# Minibinder design against a Bacteroidota N-acetyltransferase

A leucine in a serine- and glycine-containing loop marks the site considered here on an N-acetyltransferase from Bacteroidota. The site also takes in a short helix and a nearby histidine and glutamine. The binder is a 64-residue minibinder that meets this surface mainly with its second and third helices. All structures and binding outcomes below are predicted by computation, and none is measured.

Target sequence: MTDQYIFTSARLGFRAWRPTDIVPMAAINADAEVMEFFPDTKTLAETEEFIVRMQQQQGDKGYCYYAVDVLSSGLFIGFIGLCYQTYDAPFTPCTDIGWRLHKQVWGMGYATEGAERCLEYGLNDLRLKEIYAIAPKINTRSVQVMNKIGMQKVGEFQHPLLVGDDRLRDCVVYKT

Starting binder: MARRRRRDDRDDPDYRERYEQLRELYNDFIKMLAKMNLSGYDDEDADRFRRAFRDFKRLAADFR

The predicted pose of the binder on its target:
């Protein structure tokens, strides 16, 4: 099988992005509830651009925010993974961990399971020295996941890409 | 709110309608997955679901 997963958790498979992911990811990105803690929802074109960037990141660094399937059904549910970040902040450049899943699968422990597995993969298989997680302070769901997977808060900062958004610009920083 | 799609080759009404149909179908699949996880399902149900989603992926691949 040429579409084997790069790695798996108990219920999830982590893989490279494929053209068949464009429409599902665009559906996720168009949902205002999923995108509550981002400046806006994303268009189909913006989603395609994101997927190209993830494919480039995978080629350049050996990791990306991975496309994620539920293993029992094969159904794509969003992304969980690692991304190299270069924006201007005291802790960058760095590798962060991030996730975005369809709202219908929230509350099933997928983000915690997948994020925990990604930390293990990044630290042990990729030999990354440390991994960061960043979110707006008000994104309490994501902060709860950061705590559950054993990351520790190391600071707060004004996110340079969010300066025009008073609601979102105050971010927390966690790391391994 | 919400940014519109780019105005290039994707402003064709036929293209937009096909995209919207595929998006709605995907949302229906994910709703079904959520219900099956809550109520449980056997291997036959899982296989049926996998086949249906494989068919969706073929349609999505032809969309381009």
């Amino acid at each position: 099988m040429t579409d084997q997963y790069i790695f798996t958790s108990a219920r999830l498979g982590f893989r490279a992005w494929r053209p068949t992911d464009i429409v599902p990811m665009a559906a996720i990105n168009a949902d205002a509830e999923v995108m509550e803690f981002f400046p806006d929802t994303k268009t189909l074109a913006e989603t395609e651009e994101f997927i190209v960037r993830m494919q480039q990141q995978q080629g350049d660094k050996g990791y990306c925010y991975y496309a994620v399937d539920v293993l029992s059904s094969g159904l794509f549910i969003g992304f969980i993974g690692l991304c190299y970040q270069t924006y201007d902040a005291p802790f960058t450049p760095c590798t962060d961990i991030g996730w975005r899943l369809h709202k219908q699968v929230w509350g099933m422990g997928y983000a915690t399971e997948g994020a925990e597995r990604c930390l293990e993969y990044g630290l042990n298989d990729l030999r990354l020295k440390e991994i960061y997680a960043i979110a707006p302070k008000i994104n309490t769901r994501s902060v709860q996941v950061m705590n559950k997977i054993g990351m520790q808060k190391v600071g707060e900062f004004q996110h340079p890409l969010l300066v025009g958004d008073d609601r979102l610009r105050d971010c927390v920083v966690y790391k391994t | 709110m919400a940014r519109r799609r780019r105005r290039d080759d994707r402003d064709d009404p036929d293209y937009r309608e096909r995209y919207e149909q595929l998006r709605e179908l995907y949302n229906d699949f994910i709703k079904m997955l959520a219900k099956m996880n809550l109520s449980g399902y056997d291997d036959e149900d899982a296989d049926r679901f996998r086949r249906a989603f494989r068919d969706f992926k073929r349609l999505a691949a032809d969309f381009r």

Substitutions always refer to the binder. Each variant is built on and compared with the parent sequence, meaning the best design up to that point.

Variant 1. Owing to K57H, the complex is predicted to weaken. Binder Lys57, in helix 3, sits near the like-charged target Arg18, so a mostly neutral histidine might be expected to ease repulsion. However, the variant has no reliable docked pose, and the contacts do not explain the loss.

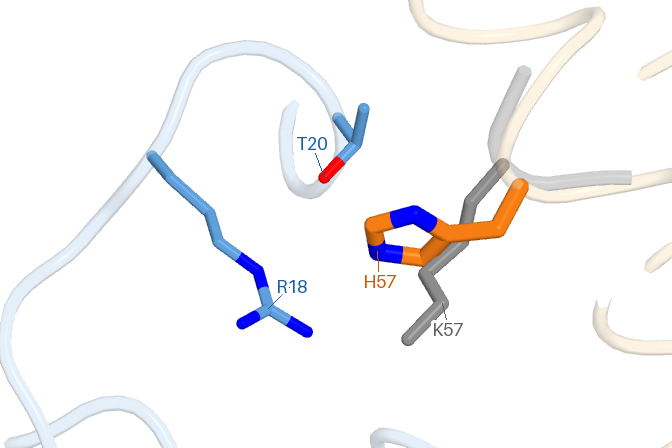
Close-up of K57H near target Arg18 and Thr20, with the old side chain in gray, the new one in orange and target residues in blue. Here and below, any dashes link polar atoms that lie close in one sampled model; the description keeps to bonds found in a majority of the models.

Variant 2. The upshot for Y26F/K31V is much poorer predicted binding. In helix 2 of the parent sequence, Tyr26 lies against target Pro24, Ala27 and His102 and hydrogen-bonds to the backbone of target Phe76, while Lys31 rests on target Gln104. Phenylalanine lacks the hydroxyl and valine has less reach than lysine. Either could explain why no convincing pose emerges.

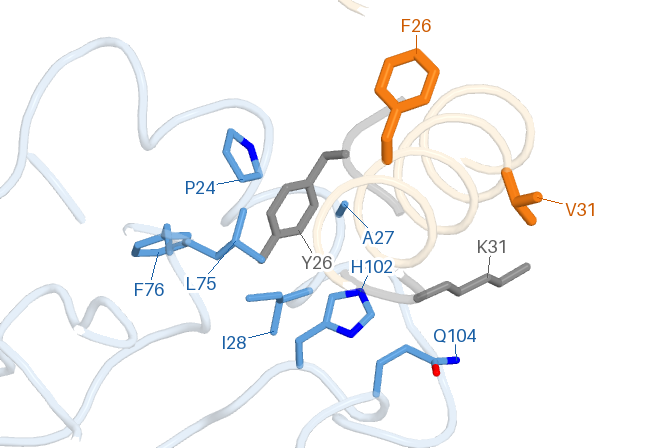
Y26F/K31V, shown with target Pro24, Ala27, Phe76, His102 and Gln104.

Variant 3. Calculations indicate that R18E/Y19L disfavors complex formation, leaving the pose uncertain. Binder Arg18 has no stable target contact, whereas binder Tyr19, also in helix 2, covers target Val23, Ala26 and Leu44. The charge reversal and the smaller side chain arrive together, so neither can be singled out.

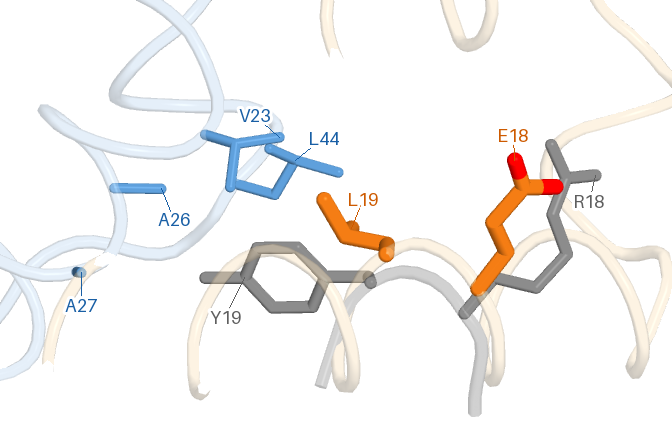
R18E/Y19L, shown with target Val23, Ala26, Ala27 and Leu44.

Variant 4. With R10N, the modelled complex holds about as before. The binder's N-terminal loop loses its salt bridge from Arg10 to target Glu48, and asparagine makes no lasting contact. Binder Arg64 pairs with Glu48 instead and binder Phe63 reaches target Leu44, which may compensate.

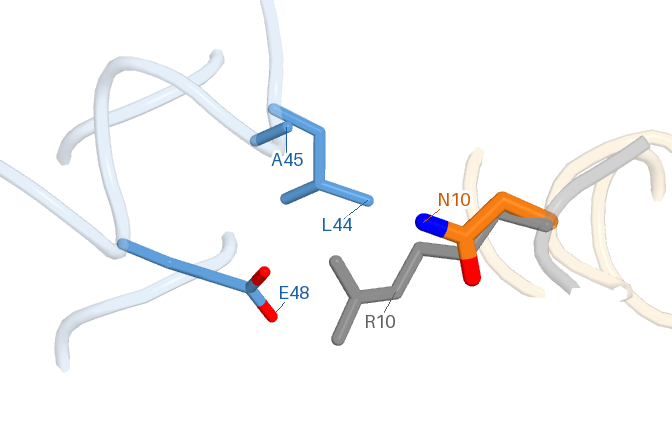
R10N, shown with target Leu44, Ala45 and Glu48.

Variant 5. The N37F/R50M/F53T/K57T variant is expected to bind worse, and its placement is unreliable. It removes the side chains behind two hydrogen bonds, from binder Asn37 to target Tyr110 and from binder Arg50 to the backbone of target Ser72. It also takes away the Phe53 ring lying on target Gly74 and Leu75, and the charge near target Arg18. Their separate effects are unknown.

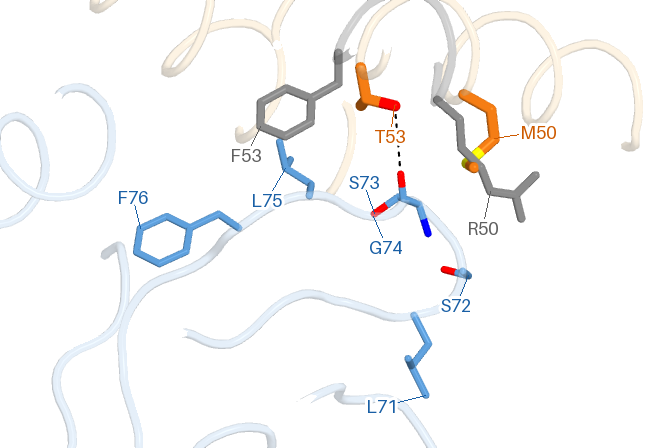
The R50M and F53T substitutions beside target Ser72, Ser73, Gly74 and Leu75.

Variant 6. Calculations indicate that I30V strongly favors complex formation. In helix 2, Ile30 contacts target Leu75, His102, Gln104 and Val105. Valine, one carbon smaller, keeps all but Val105. The contacts alone do not explain so large a gain, though a smaller hydrophobic group may let the helix seat more comfortably. This variant becomes the parent sequence.

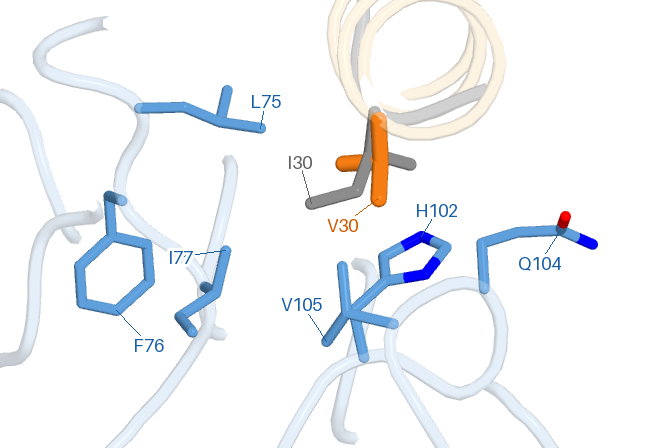
I30V, shown with target Leu75, His102, Gln104 and Val105.

Variant 7. Owing to R10H/R23Y/A60K/F63Q, the predicted complex weakens sharply and has no dependable pose. In the parent sequence, Arg10 and Ala60 only graze the target, Arg23 rests on target Ala27, and Phe63 on target Val23. Putting lysine and glutamine near this nonpolar helix face may be costly, but no substitution is tested alone.

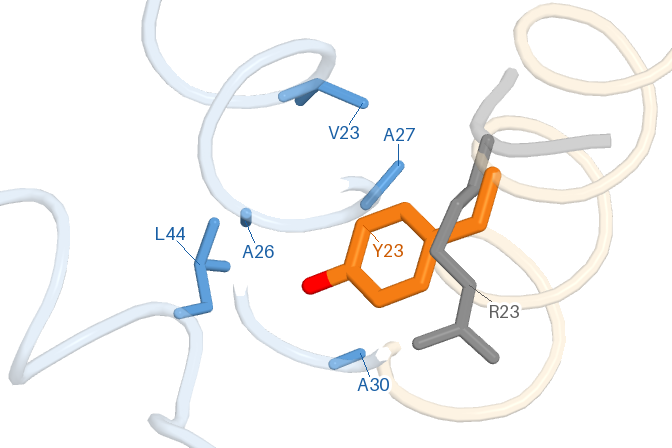
The R23Y substitution near target Val23, Ala26 and Ala27.

Variant 8. For R23P/L33F, the result is about the same predicted binding. Binder Phe33 keeps the leucine's contacts with target Val70 and Leu75 and extends to Ser73, Val105 and Tyr110. Binder Pro23 touches target Val23 as well as Ala27, but contacts with target Leu44, Ala26 and Pro24 are lost elsewhere. Proline tends to distort helices and may offset the fuller packing. Neither substitution is retained here.

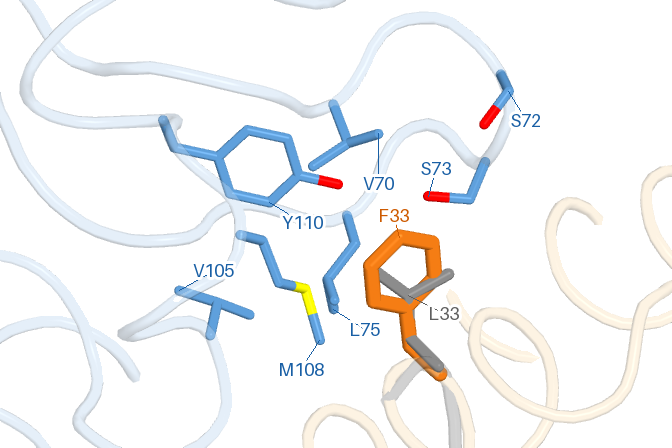
The L33F substitution among target Val70, Ser73, Leu75, Val105 and Tyr110.

Variant 9. Calculations indicate that Y26F on its own strongly disfavors complex formation, with no trustworthy pose. The only group removed is the hydroxyl that bonds to the backbone of target Phe76. That bond probably fixes the ring in position against target Pro24, Ala27 and His102, and its loss could suffice to explain variant 2.

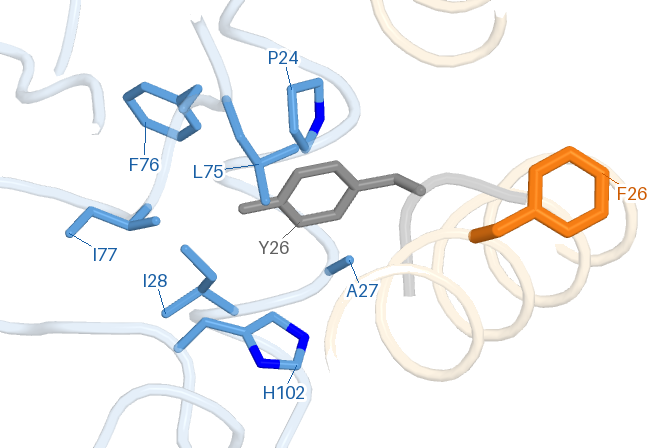
Y26F, shown with target Pro24, Ala27, Phe76 and His102.

Variant 10. Owing to L38R/R64V, the modelled complex strengthens. Binder position 38 has no stable target contact with either side chain. At the C-terminus, Arg64 lies on target Pro19, whereas Val64 lies on target Ile22, and binder Ala60 and Ala61 settle against target Val23 and Thr20. A compact nonpolar end plausibly suits this patch, although Arg38 may also contribute. Both substitutions enter the parent sequence.

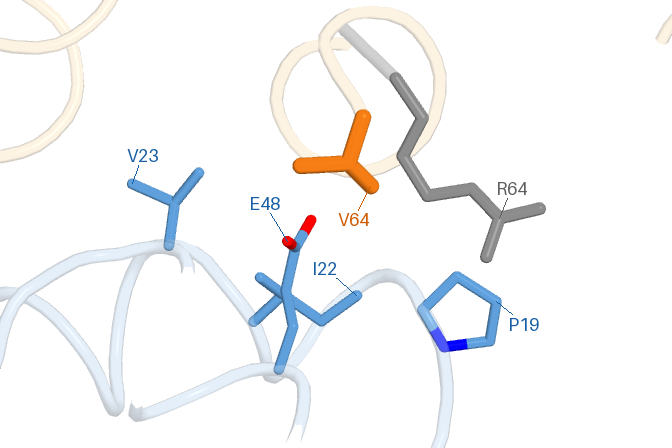
The R64V substitution near target Pro19, Ile22 and Val23.

Variant 11. The N27R/F56W variant is expected to bind far worse. Binder Asn27 hydrogen-bonds to target His102, which the longer arginine only brushes. Binder Trp56 adds target Val23 to the Pro24 contact made by phenylalanine, but binder Ala60 and Ala61 lose their contacts with Val23 and Thr20. The lost bond, a bulky ring displacing the end of helix 3, or both may be responsible.

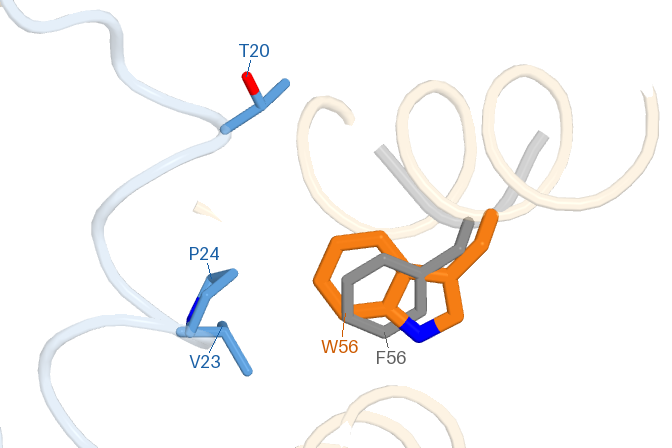
The F56W substitution beside target Thr20, Val23 and Pro24.

Variant 12. Calculations indicate that R23V/K57T is roughly neutral toward complex formation. Binder Val23 still meets target Ala27, and binder Thr57 still meets target Thr20 while removing the like charge near target Arg18. Any benefit may be cancelled by packing lost elsewhere, on target Val23, Pro24 and Ala26. The parent sequence is unchanged.

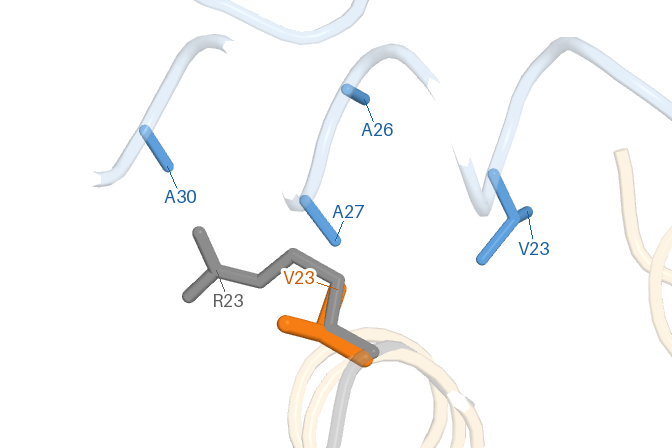
The R23V substitution near target Val23, Ala26 and Ala27.

Variant 13. With F49N/A61M, the predicted complex weakens greatly. Binder Phe49, in helix 3, covers target Ser73 and Leu75, while the small, polar asparagine makes no stable contact. Binder Met61 touches target Pro19 and Thr20 just as alanine does. Losing the ring is the likelier cause, though contacts with target Val70 and Val23 also lapse and methionine may play a part.

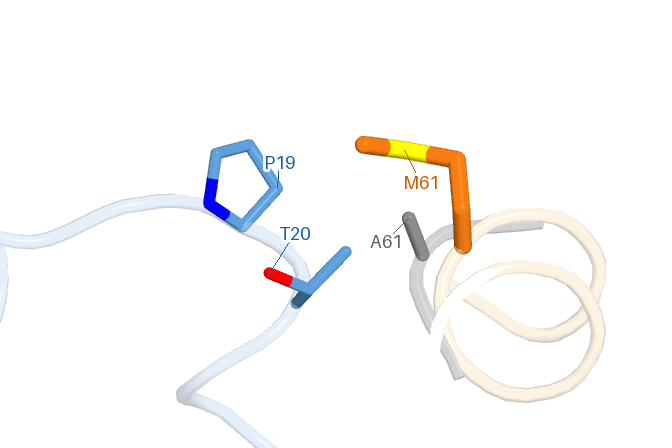
The A61M substitution beside target Pro19 and Thr20.

Variant 14. The upshot for Y19L/R23I/L33F/Y41A is better predicted binding. Binder Leu19 keeps target Val23 and Leu44 but not Ala26, Ile23 stays on target Ala27, and Ala41 gives up the tyrosine's hydrogen bond to target Ser72. Binder Phe33 again spreads from target Val70 and Leu75 to Ser73, Val105 and Tyr110, this time without a proline in its helix. That wider packing is a plausible source of the gain, but is not isolated. All four substitutions enter the parent sequence.

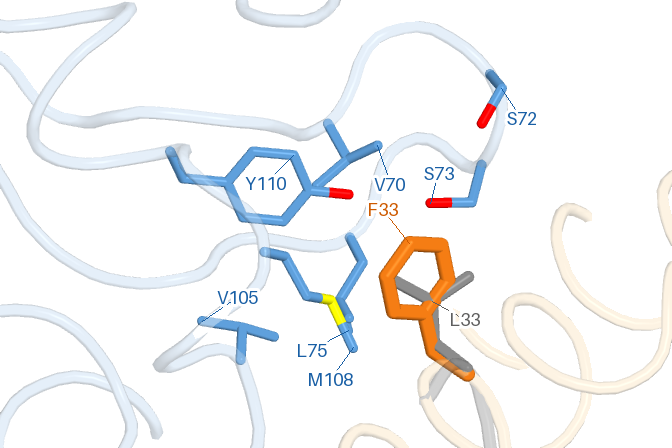
The L33F substitution with target Val70, Ser73, Leu75, Val105 and Tyr110 around it.

Variant 15. Calculations indicate that Y26F/R50D/A60V/A61D disfavors complex formation. Binder Phe26 packs broadly, adding target Ile28 and Phe76, but cannot hydrogen-bond to the Phe76 backbone. Binder Asp50 loses the arginine's bond to the target Ser72 backbone and hardly reaches Ser73. Binder Val60 gains target Thr20, while Asp61 loses target Pro19. The added nonpolar contact apparently fails to make up for these losses.

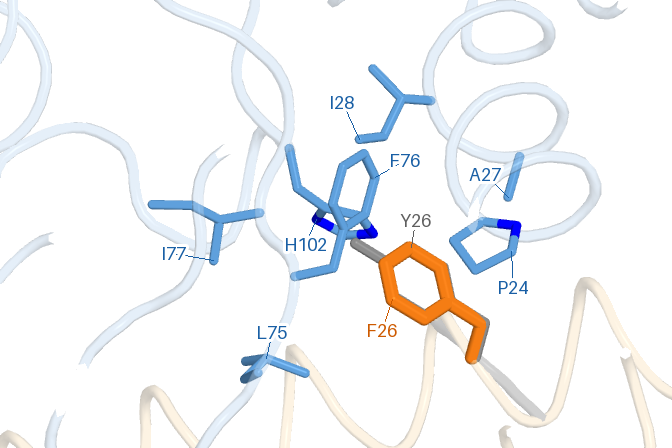
The Y26F substitution among target Pro24, Ala27, Ile28, Phe76 and His102.

Variant 16. Owing to A34Q/F53E, the modelled complex weakens markedly. Binder Gln34 makes firmer contact with target Gln104 than alanine does. However, Glu53 only skims target Ser73, where Phe53 lies across Gly74, Leu75 and Phe76. Binder Phe49 also loses Leu75, and Arg50 loses its backbone bond. A carboxylate is probably a poor match for this nonpolar surface.

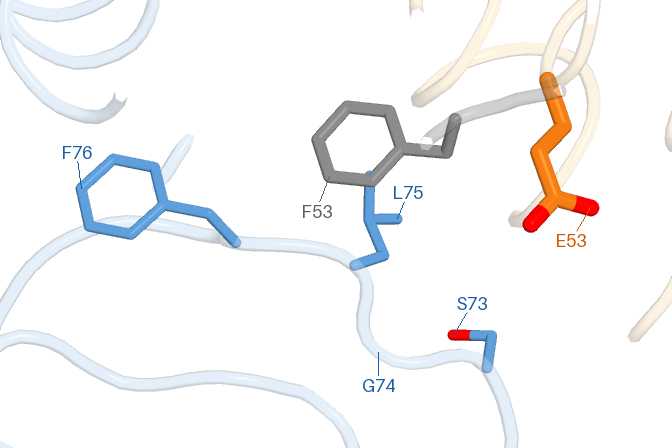
The F53E substitution beside target Ser73, Gly74, Leu75 and Phe76.

Variant 17. The M1F variant is expected to bind about the same and is not carried forward. Neither side chain makes a lasting target contact from the tip of the binder's N-terminal loop, which fits the lack of effect.

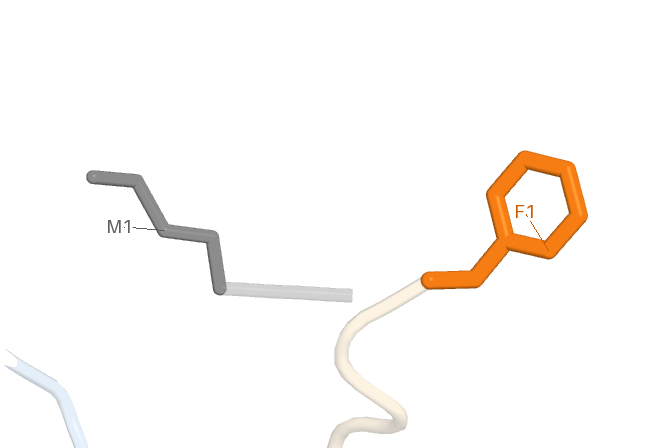
M1F, with the old binder superimposed on the new pose and no target residue close enough to draw.

Variant 18. Calculations indicate that L22M/F49Y/F53L/K57R strongly disfavors complex formation. Binder position 22 stays marginal to target Val23. Binder Tyr49 keeps target Ser73 but loses Leu75, and Leu53 gives up target Gly74, Leu75 and Phe76. Binder Arg57 gains a hydrogen bond to the target Gly74 backbone, but Arg50 loses its hold on the same loop. Although the substitutions are not separated, the pattern suggests that this loop needs the shape of phenylalanine as well as its hydrophobicity.

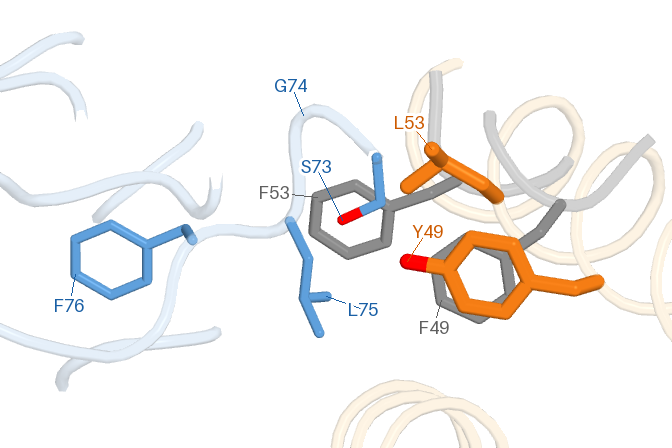
The F49Y and F53L substitutions beside target Ser73, Gly74, Leu75 and Phe76.

The best design overall is variant 14, which carries Y19L/R23I/I30V/L33F/L38R/Y41A/R64V relative to the start. It is predicted to bind far better than the starting binder, and its interface is modelled with confidence.

Final binder: MARRRRRDDRDDPDYRERLEQLIELYNDFVKMFAKMNRSGADDEDADRFRRAFRDFKRLAADFV

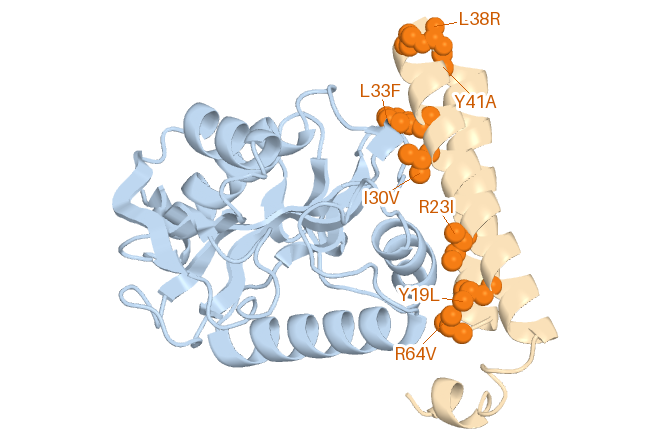
The whole final complex, with the target in pale blue, the binder in pale orange and side chains that differ from the start as orange spheres.

The predictions favor a binder that surrounds target Leu75 with well-fitted hydrophobic side chains: valine at position 30 and phenylalanines at 33, 49 and 53. Valine over isoleucine at 30 is the one gain traced to a single substitution. Every variant that replaces Phe49 or Phe53 fares worse, though always with other substitutions present.

Among polar contacts, the predictions most clearly favor binder Tyr26, whose hydroxyl bonds to the target Phe76 backbone. With less direct evidence, they favor keeping binder Asn27 against target His102 and binder Arg50 against the target Ser72 backbone. Along the target helix from Pro19 to Ala27, they favor aliphatic side chains at binder positions 19, 23 and 64, with alanines at 60 and 61. The salt bridge from binder Arg10 and the hydrogen bond from binder Tyr41 appear dispensable.

The changes to avoid, on these predictions, are removing the Tyr26 hydroxyl, putting polar or smaller side chains at 49 and 53, and placing histidine at 57. Extra bulk or charge at 56, 60 and 61 also calls for caution, since it appears only in variants predicted to bind worse.